# Edits to a minibinder for a Chloroflexota DUF4242 protein

The target was a DUF4242 domain-containing protein from a Chloroflexota bacterium.

Target sequence: MARFMVERAFPDGLEIPLTEEGAQACMSVVGTNAELGVTWVHSYVTEDHRKTFCIYDAPSPDAIRKAAKLNQLPADKITPVRVLDPYFYR

Starting binder: DNEWHFPELSPEEERIFMRFMRENGLRGIVLARKGDEFLLAEEYEEDGERYADMAIYRIEGDRLVELERLGIKFYVITMRTLREAASR

A model of the two together, with the target as the first chain:
Amino acid sequence: MARFMVERAFPDGLEIPLTEEGAQACMSVVGTNAELGVTWVHSYVTEDHRKTFCIYDAPSPDAIRKAAKLNQLPADKITPVRVLDPYFYR
Amino acid sequence: DNEWHFPELSPEEERIFMRFMRENGLRGIVLARKGDEFLLAEEYEEDGERYADMAIYRIEGDRLVELERLGIKFYVITMRTLREAASR
């Protein structure tokens, strides 16, 4: 199990999950990912809503690609990352 | 190499980053590196909402020196964000 960042581009803009419909769609995607062992941690979204950086815990990049395919989402770039959190260094 | 790559950190580099994050009370993620330059997403709260900003640091000796701050605000979307939006 490792942590990855998935970069996705949305040239026409992404509906922010601040709407009820958007939030429900995102939660459905999160549920689908979890069934494949791909745990969503959180996402960063640019102010223009055209790019996302989604953080996952997953067994491999292939698991992330499989989950993305099932959700009909792009997996443009998958990068292993290191989370830096003060709570890990008490 | 002149391109941004996976942010693999040596044990020394990880120790430097973790000390920096702890000393500044920061939470975030190293997104990429280019030699001794590192792109960080730094999280913060404003009016009860979570955001991130990106900055580039260089490791100098045993500390990080800020080279550039992008000044671009990123929204941080969590499960709490989704639940709150879905209940409106």

Every structure and binding outcome here came from prediction, and nothing was measured experimentally.

## Met18→Gln

Met18, in the binder's first helix, rested against target Leu84 and Tyr89. Glutamine was predicted to be neutral. It kept only the Tyr89 contact, suggesting that a fully nonpolar side chain was optional here.

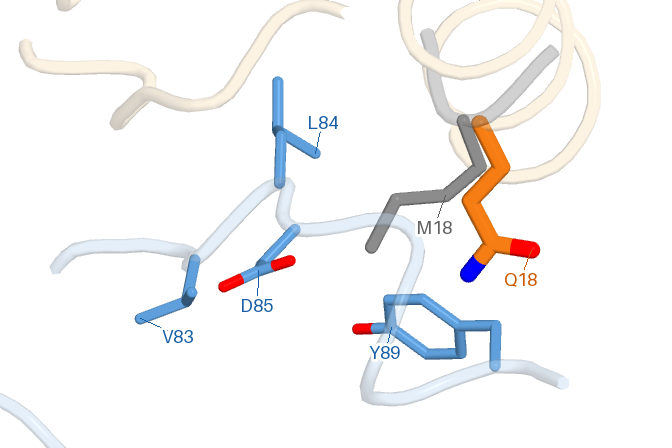
Met18→Gln near target Leu84 and Tyr89, with the old side chain gray, the new one orange and target residues blue. Throughout, dashed lines are the polar contacts of just the one model drawn; a bond that most other predictions lack is treated as absent in the text.

## Leu82→Glu

In the binder's second helix, Leu82 nestled among target Ala23, Cys26, Met27 and Trp40. This edit was predicted to be strongly deleterious. The candidate could not be placed reliably on the target, probably because burying a carboxylate among nonpolar groups is costly.

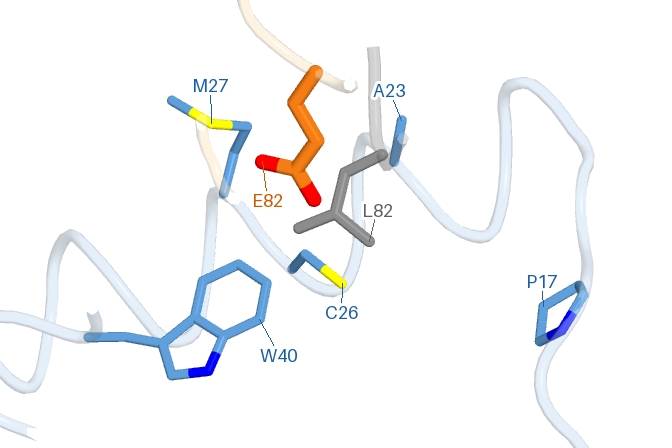
Leu82→Glu with target Ala23, Cys26, Met27 and Trp40.

## Ile29→Trp

Ile29, on the binder's first strand, touched target Tyr44, Ile55, Val81 and Val83. The prediction for tryptophan was neutral. Its ring kept Val83 and traded the others for target Arg3 and His42, which may have offset the losses.

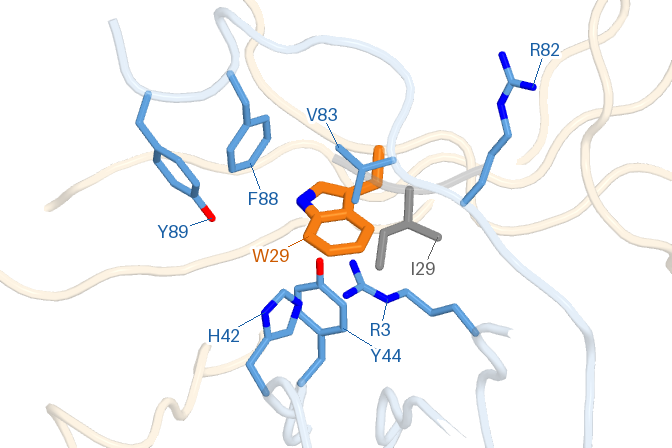
Ile29→Trp with target Arg3, His42, Tyr44 and Val83.

## Tyr75→Phe

Tyr75, on the binder's fifth strand, made a backbone hydrogen bond with target Val45 and leaned on Glu47. Removing its hydroxyl was predicted to be neutral. Both interactions survived, so the hydroxyl appeared dispensable.

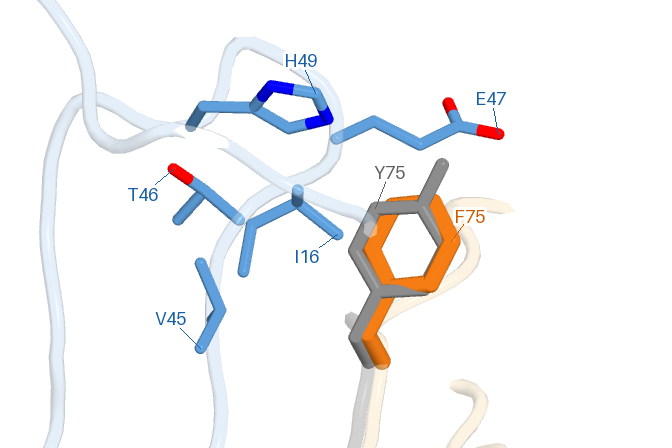
Tyr75→Phe with target Val45 and Glu47.

## Leu82→Val

This candidate shortened binder Leu82, which contacted target Ala23, Cys26, Met27 and Trp40. Valine was predicted to be neutral. It retained all these partners and added target Pro17, so a smaller aliphatic group apparently sufficed.

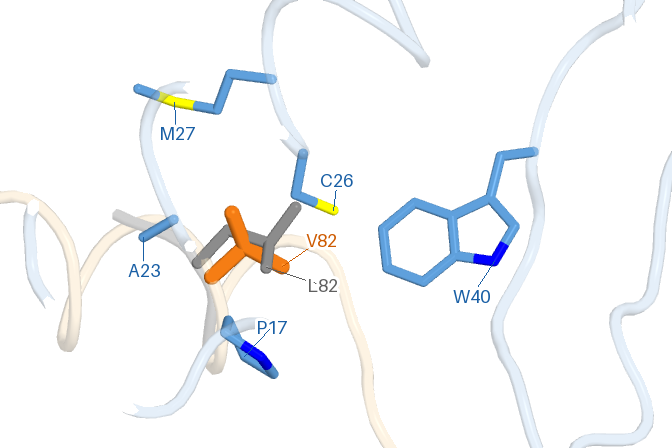
Leu82→Val with target Pro17, Ala23, Cys26, Met27 and Trp40.

## Phe6→Tyr

Phe6, in a loop near the binder's N terminus, lay against target Thr79 and Pro80. Adding a hydroxyl came out neutral in the prediction. Tyrosine only grazed target Val81, suggesting that the original packing contributed little.

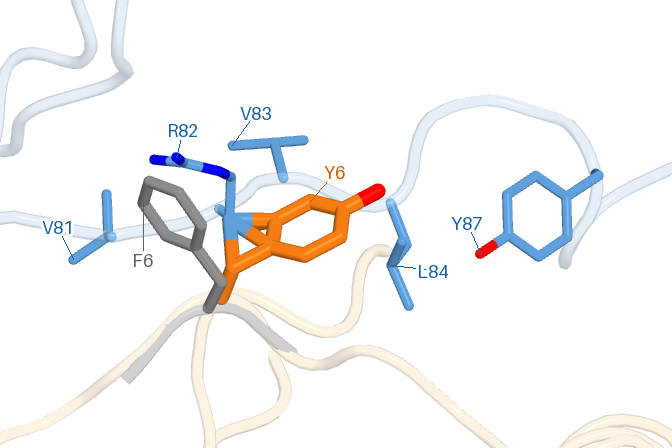
Phe6→Tyr near target Val81 and Arg82, with the old binder superimposed on the new pose.

## Phe6→Met

Methionine replaced the same binder ring beside target Thr79 and Pro80. The edit was predicted to be neutral. The flexible side chain met target Met5, Glu7, Lys77 and Thr79, consistent with a loop able to settle in several ways.

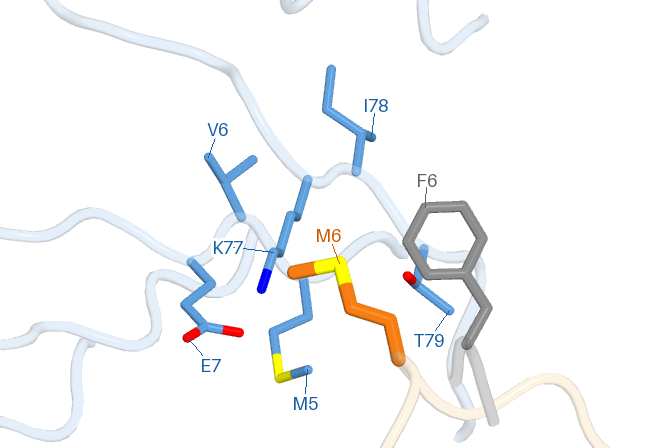
Phe6→Met near target Met5, Glu7, Lys77 and Thr79, with the old binder superimposed on the new pose.

## Ala86→Val

Ala86, late in the binder's second helix, only brushed target Glu20, Ala23, Gln24 and Met27. A neutral effect was predicted for valine. It packed against Ala23 and Gln24, but binder Val30 lost its backbone hydrogen bond to target Arg82, perhaps cancelling any gain. The starting binder remained the reference, the best design so far.

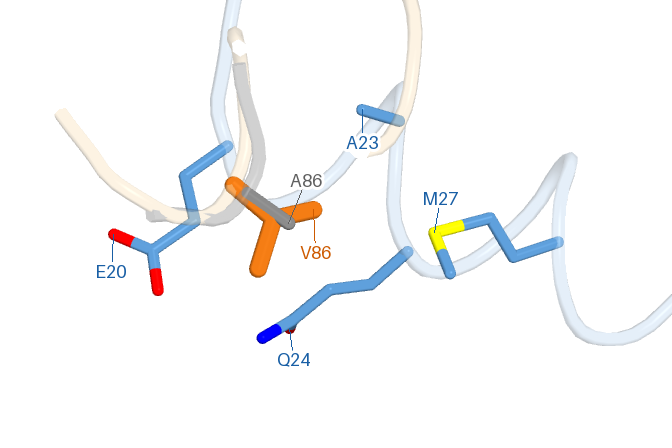
Ala86→Val with target Glu20, Ala23, Gln24 and Met27.

## Ala41→Leu

Ala41, on the binder's second strand, touched target Tyr44. Leucine was predicted to be beneficial, and this candidate became the reference. Tyr44 remained its only partner, and the larger side chain probably covered the ring more fully. Elsewhere, binder Lys73 gained a backbone hydrogen bond with target Glu47.

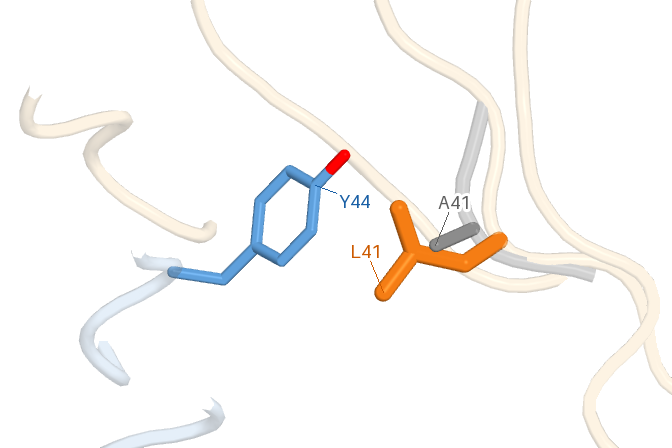
Ala41→Leu with target Tyr44.

## Ile72→Leu

Ile72, in the loop before the binder's fifth strand, had no consistent contact with the target. The edit was predicted to be beneficial and joined Leu41 in the reference. Leucine also lacked a steady partner. Binder Tyr75 gained target Ile16, while binder Lys73 lost its bond and packing with Glu47, and binder Phe74 left Val45. These contacts did not explain the gain, though removing the β-branch may have eased the loop's conformation.

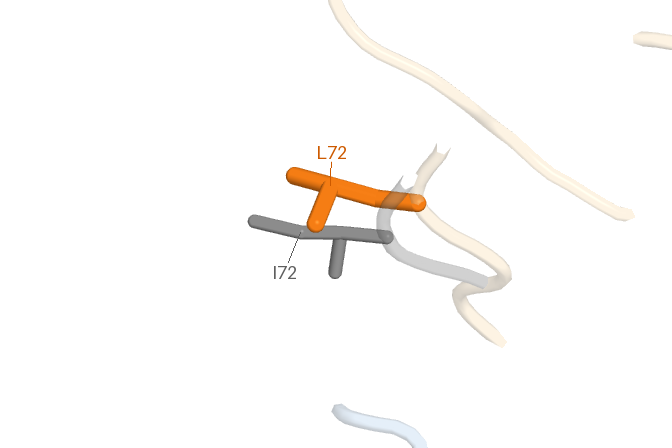
Ile72→Leu, with no target residue near enough to draw.

## Ile77→Tyr

On the binder's fifth strand, Ile77 packed against target Trp40 and Val45 and made a backbone hydrogen bond with Ser43. Tyrosine was predicted to be deleterious. It kept the bond and Val45 but exchanged Trp40 for target Ile16, which binder Tyr75 no longer touched. The ring was probably too long for the space beside Trp40.

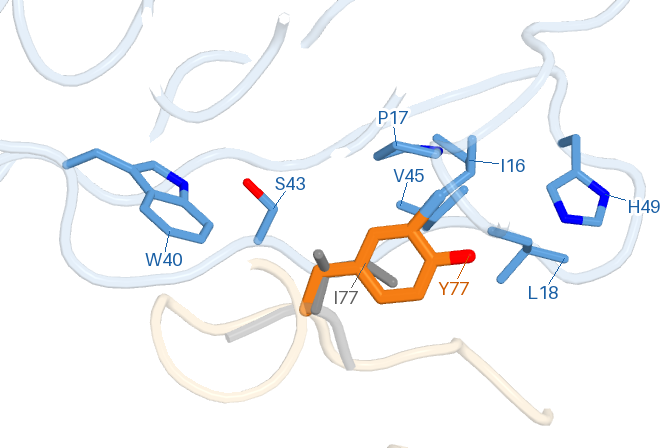
Ile77→Tyr with target Ile16, Trp40, Ser43 and Val45.

## Arg22→Tyr

Arg22, in the binder's first helix, lay against target Pro86. This candidate's predicted outcome was neutral. Tyrosine held the same contact, suggesting that the positive charge was unnecessary.

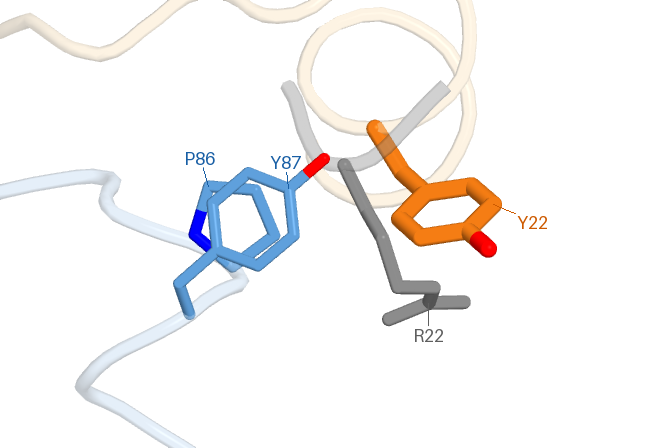
Arg22→Tyr with target Pro86 and Tyr87.

## Val76→Ile

Val76, on the binder's fifth strand, contacted target Tyr44. The extra carbon was predicted to be neutral. Isoleucine met the same ring, as might be expected of another β-branched, nonpolar residue.

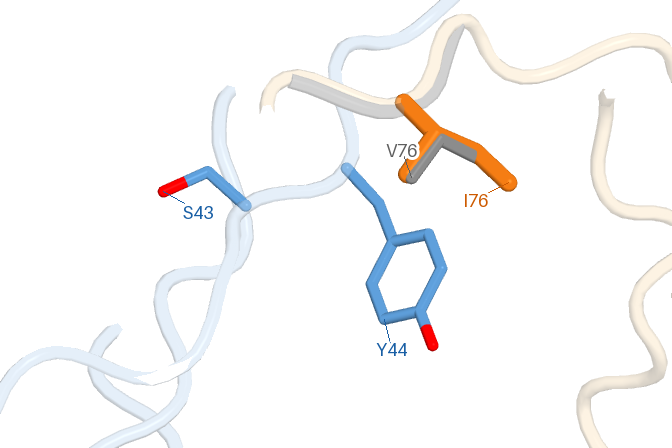
Val76→Ile with target Ser43 and Tyr44.

## Lys73→Asn

Binder loop residue Lys73 made only glancing contact with target Glu47 in this reference. Asparagine was predicted to be deleterious. It packed against Glu47, but binder Tyr75 lost its packing on target Val45 and Thr46. That disturbance, or the loss of a positive charge near the glutamate, may have outweighed new contacts from binder Glu43 and Phe74.

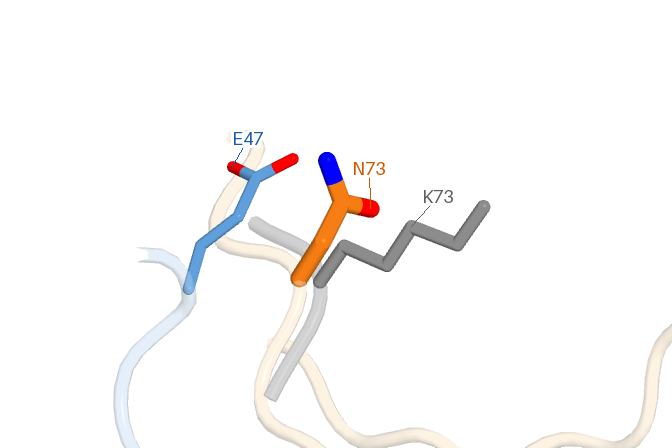
Lys73→Asn with target Glu47.

## Phe6→Tyr with Leu41/Leu72 in place

In this reference, binder Phe6 touched only target Pro80. Tyrosine was again predicted to be neutral. It preserved that contact, and the hydroxyl seemed to add nothing.

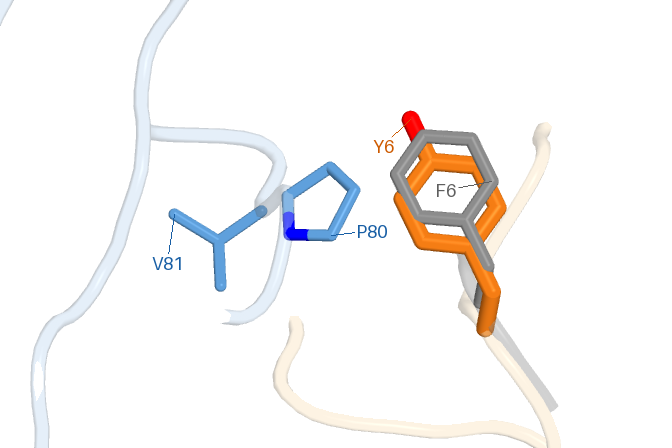
Phe6→Tyr with target Pro80 and Val81.

## Gly28→Ser

Gly28, on the binder's first strand, formed a backbone hydrogen bond with target Leu84. Serine was predicted to be beneficial and was carried into the reference. It only skimmed target Tyr44, Val83, Leu84 and Pro86, and the Leu84 bond passed to binder Ile29. Binder Phe6 and Pro7 gained target Arg82 and Val81, respectively, while binder Arg22, Arg27 and Ile29 left target Pro86, Asp85 and Tyr44. The strand appeared to have slipped by one residue, so the gain probably came from the new pairing more than from serine's own contacts.

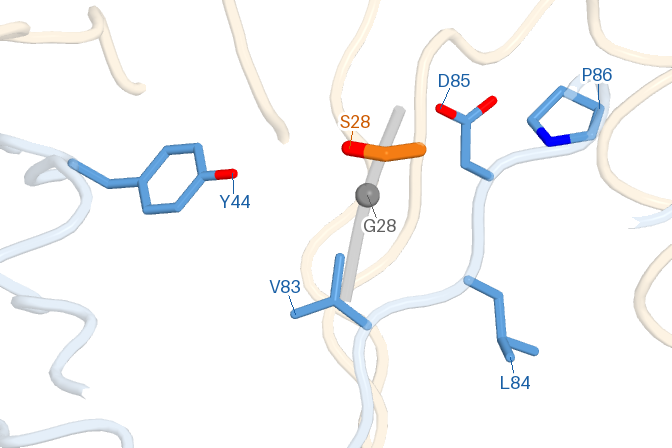
Gly28→Ser with target Tyr44, Val83, Leu84 and Pro86.

## Leu82→Phe

Binder Leu82 now sat against target Cys26, Met27 and Trp40. The prediction for phenylalanine was deleterious. It reached target Ala23 but lost Met27. Since valine had been tolerated earlier, the rigid ring was probably too bulky or the wrong shape.

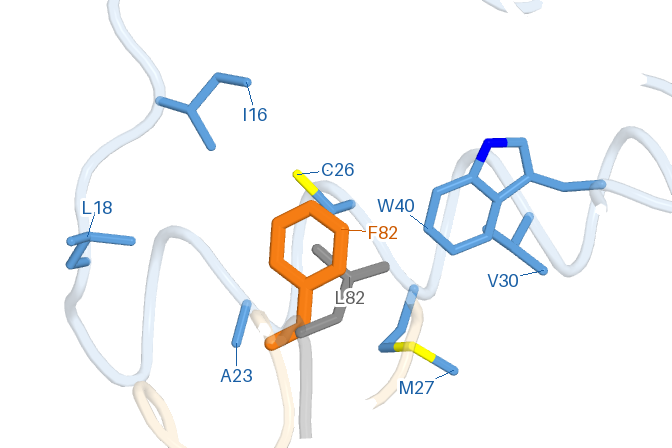
Leu82→Phe with target Ala23, Cys26, Met27 and Trp40.

## The final design and what the target favors

The best design combined Gly28→Ser/Ala41→Leu/Ile72→Leu. Together these edits were predicted to be strongly beneficial relative to the start, and the interface was modelled with confidence.

Final binder: DNEWHFPELSPEEERIFMRFMRENGLRSIVLARKGDEFLLLEEYEEDGERYADMAIYRIEGDRLVELERLGLKFYVITMRTLREAASR

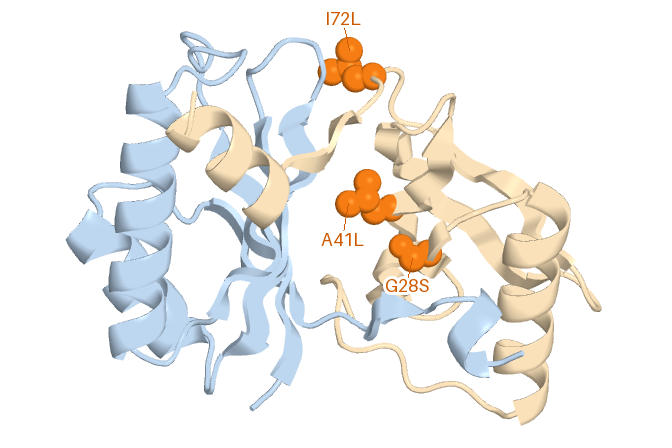
The final complex, with the target pale blue, the binder pale orange and side chains that differ from the start as orange spheres.

The predictions favored a binder that paired its backbone with the target along two edges. Binder Ile29 and Leu31 hydrogen-bonded to target Leu84 and Arg82, an arrangement that arose with serine at binder position 28. Binder Lys73, Tyr75 and Ile77 bonded to target Glu47, Val45 and Ser43.

Between those edges, target Tyr44 was covered by binder Val30, Leu41, Ala52, Phe74 and Val76, and hydrogen-bonded to binder Glu43. Leucine was preferred to alanine at binder position 41, and valine or isoleucine served at 76. Leucine was also favored at 72, where it touched target Thr46 in the final model. Binder Phe17 and Met21 covered target Leu84, and binder Glu14 formed a salt bridge with target Arg82, though none of these binder residues was varied.

Around target Trp40, the predictions favored moderately sized aliphatic side chains: isoleucine at binder position 77, and leucine or valine at 82. They argued against the aromatic rings tried at those positions, against asparagine in place of binder Lys73, and most strongly against glutamate at 82. The edits tried at binder positions 6, 18, 22, 29, 75 and 86 made little predicted difference.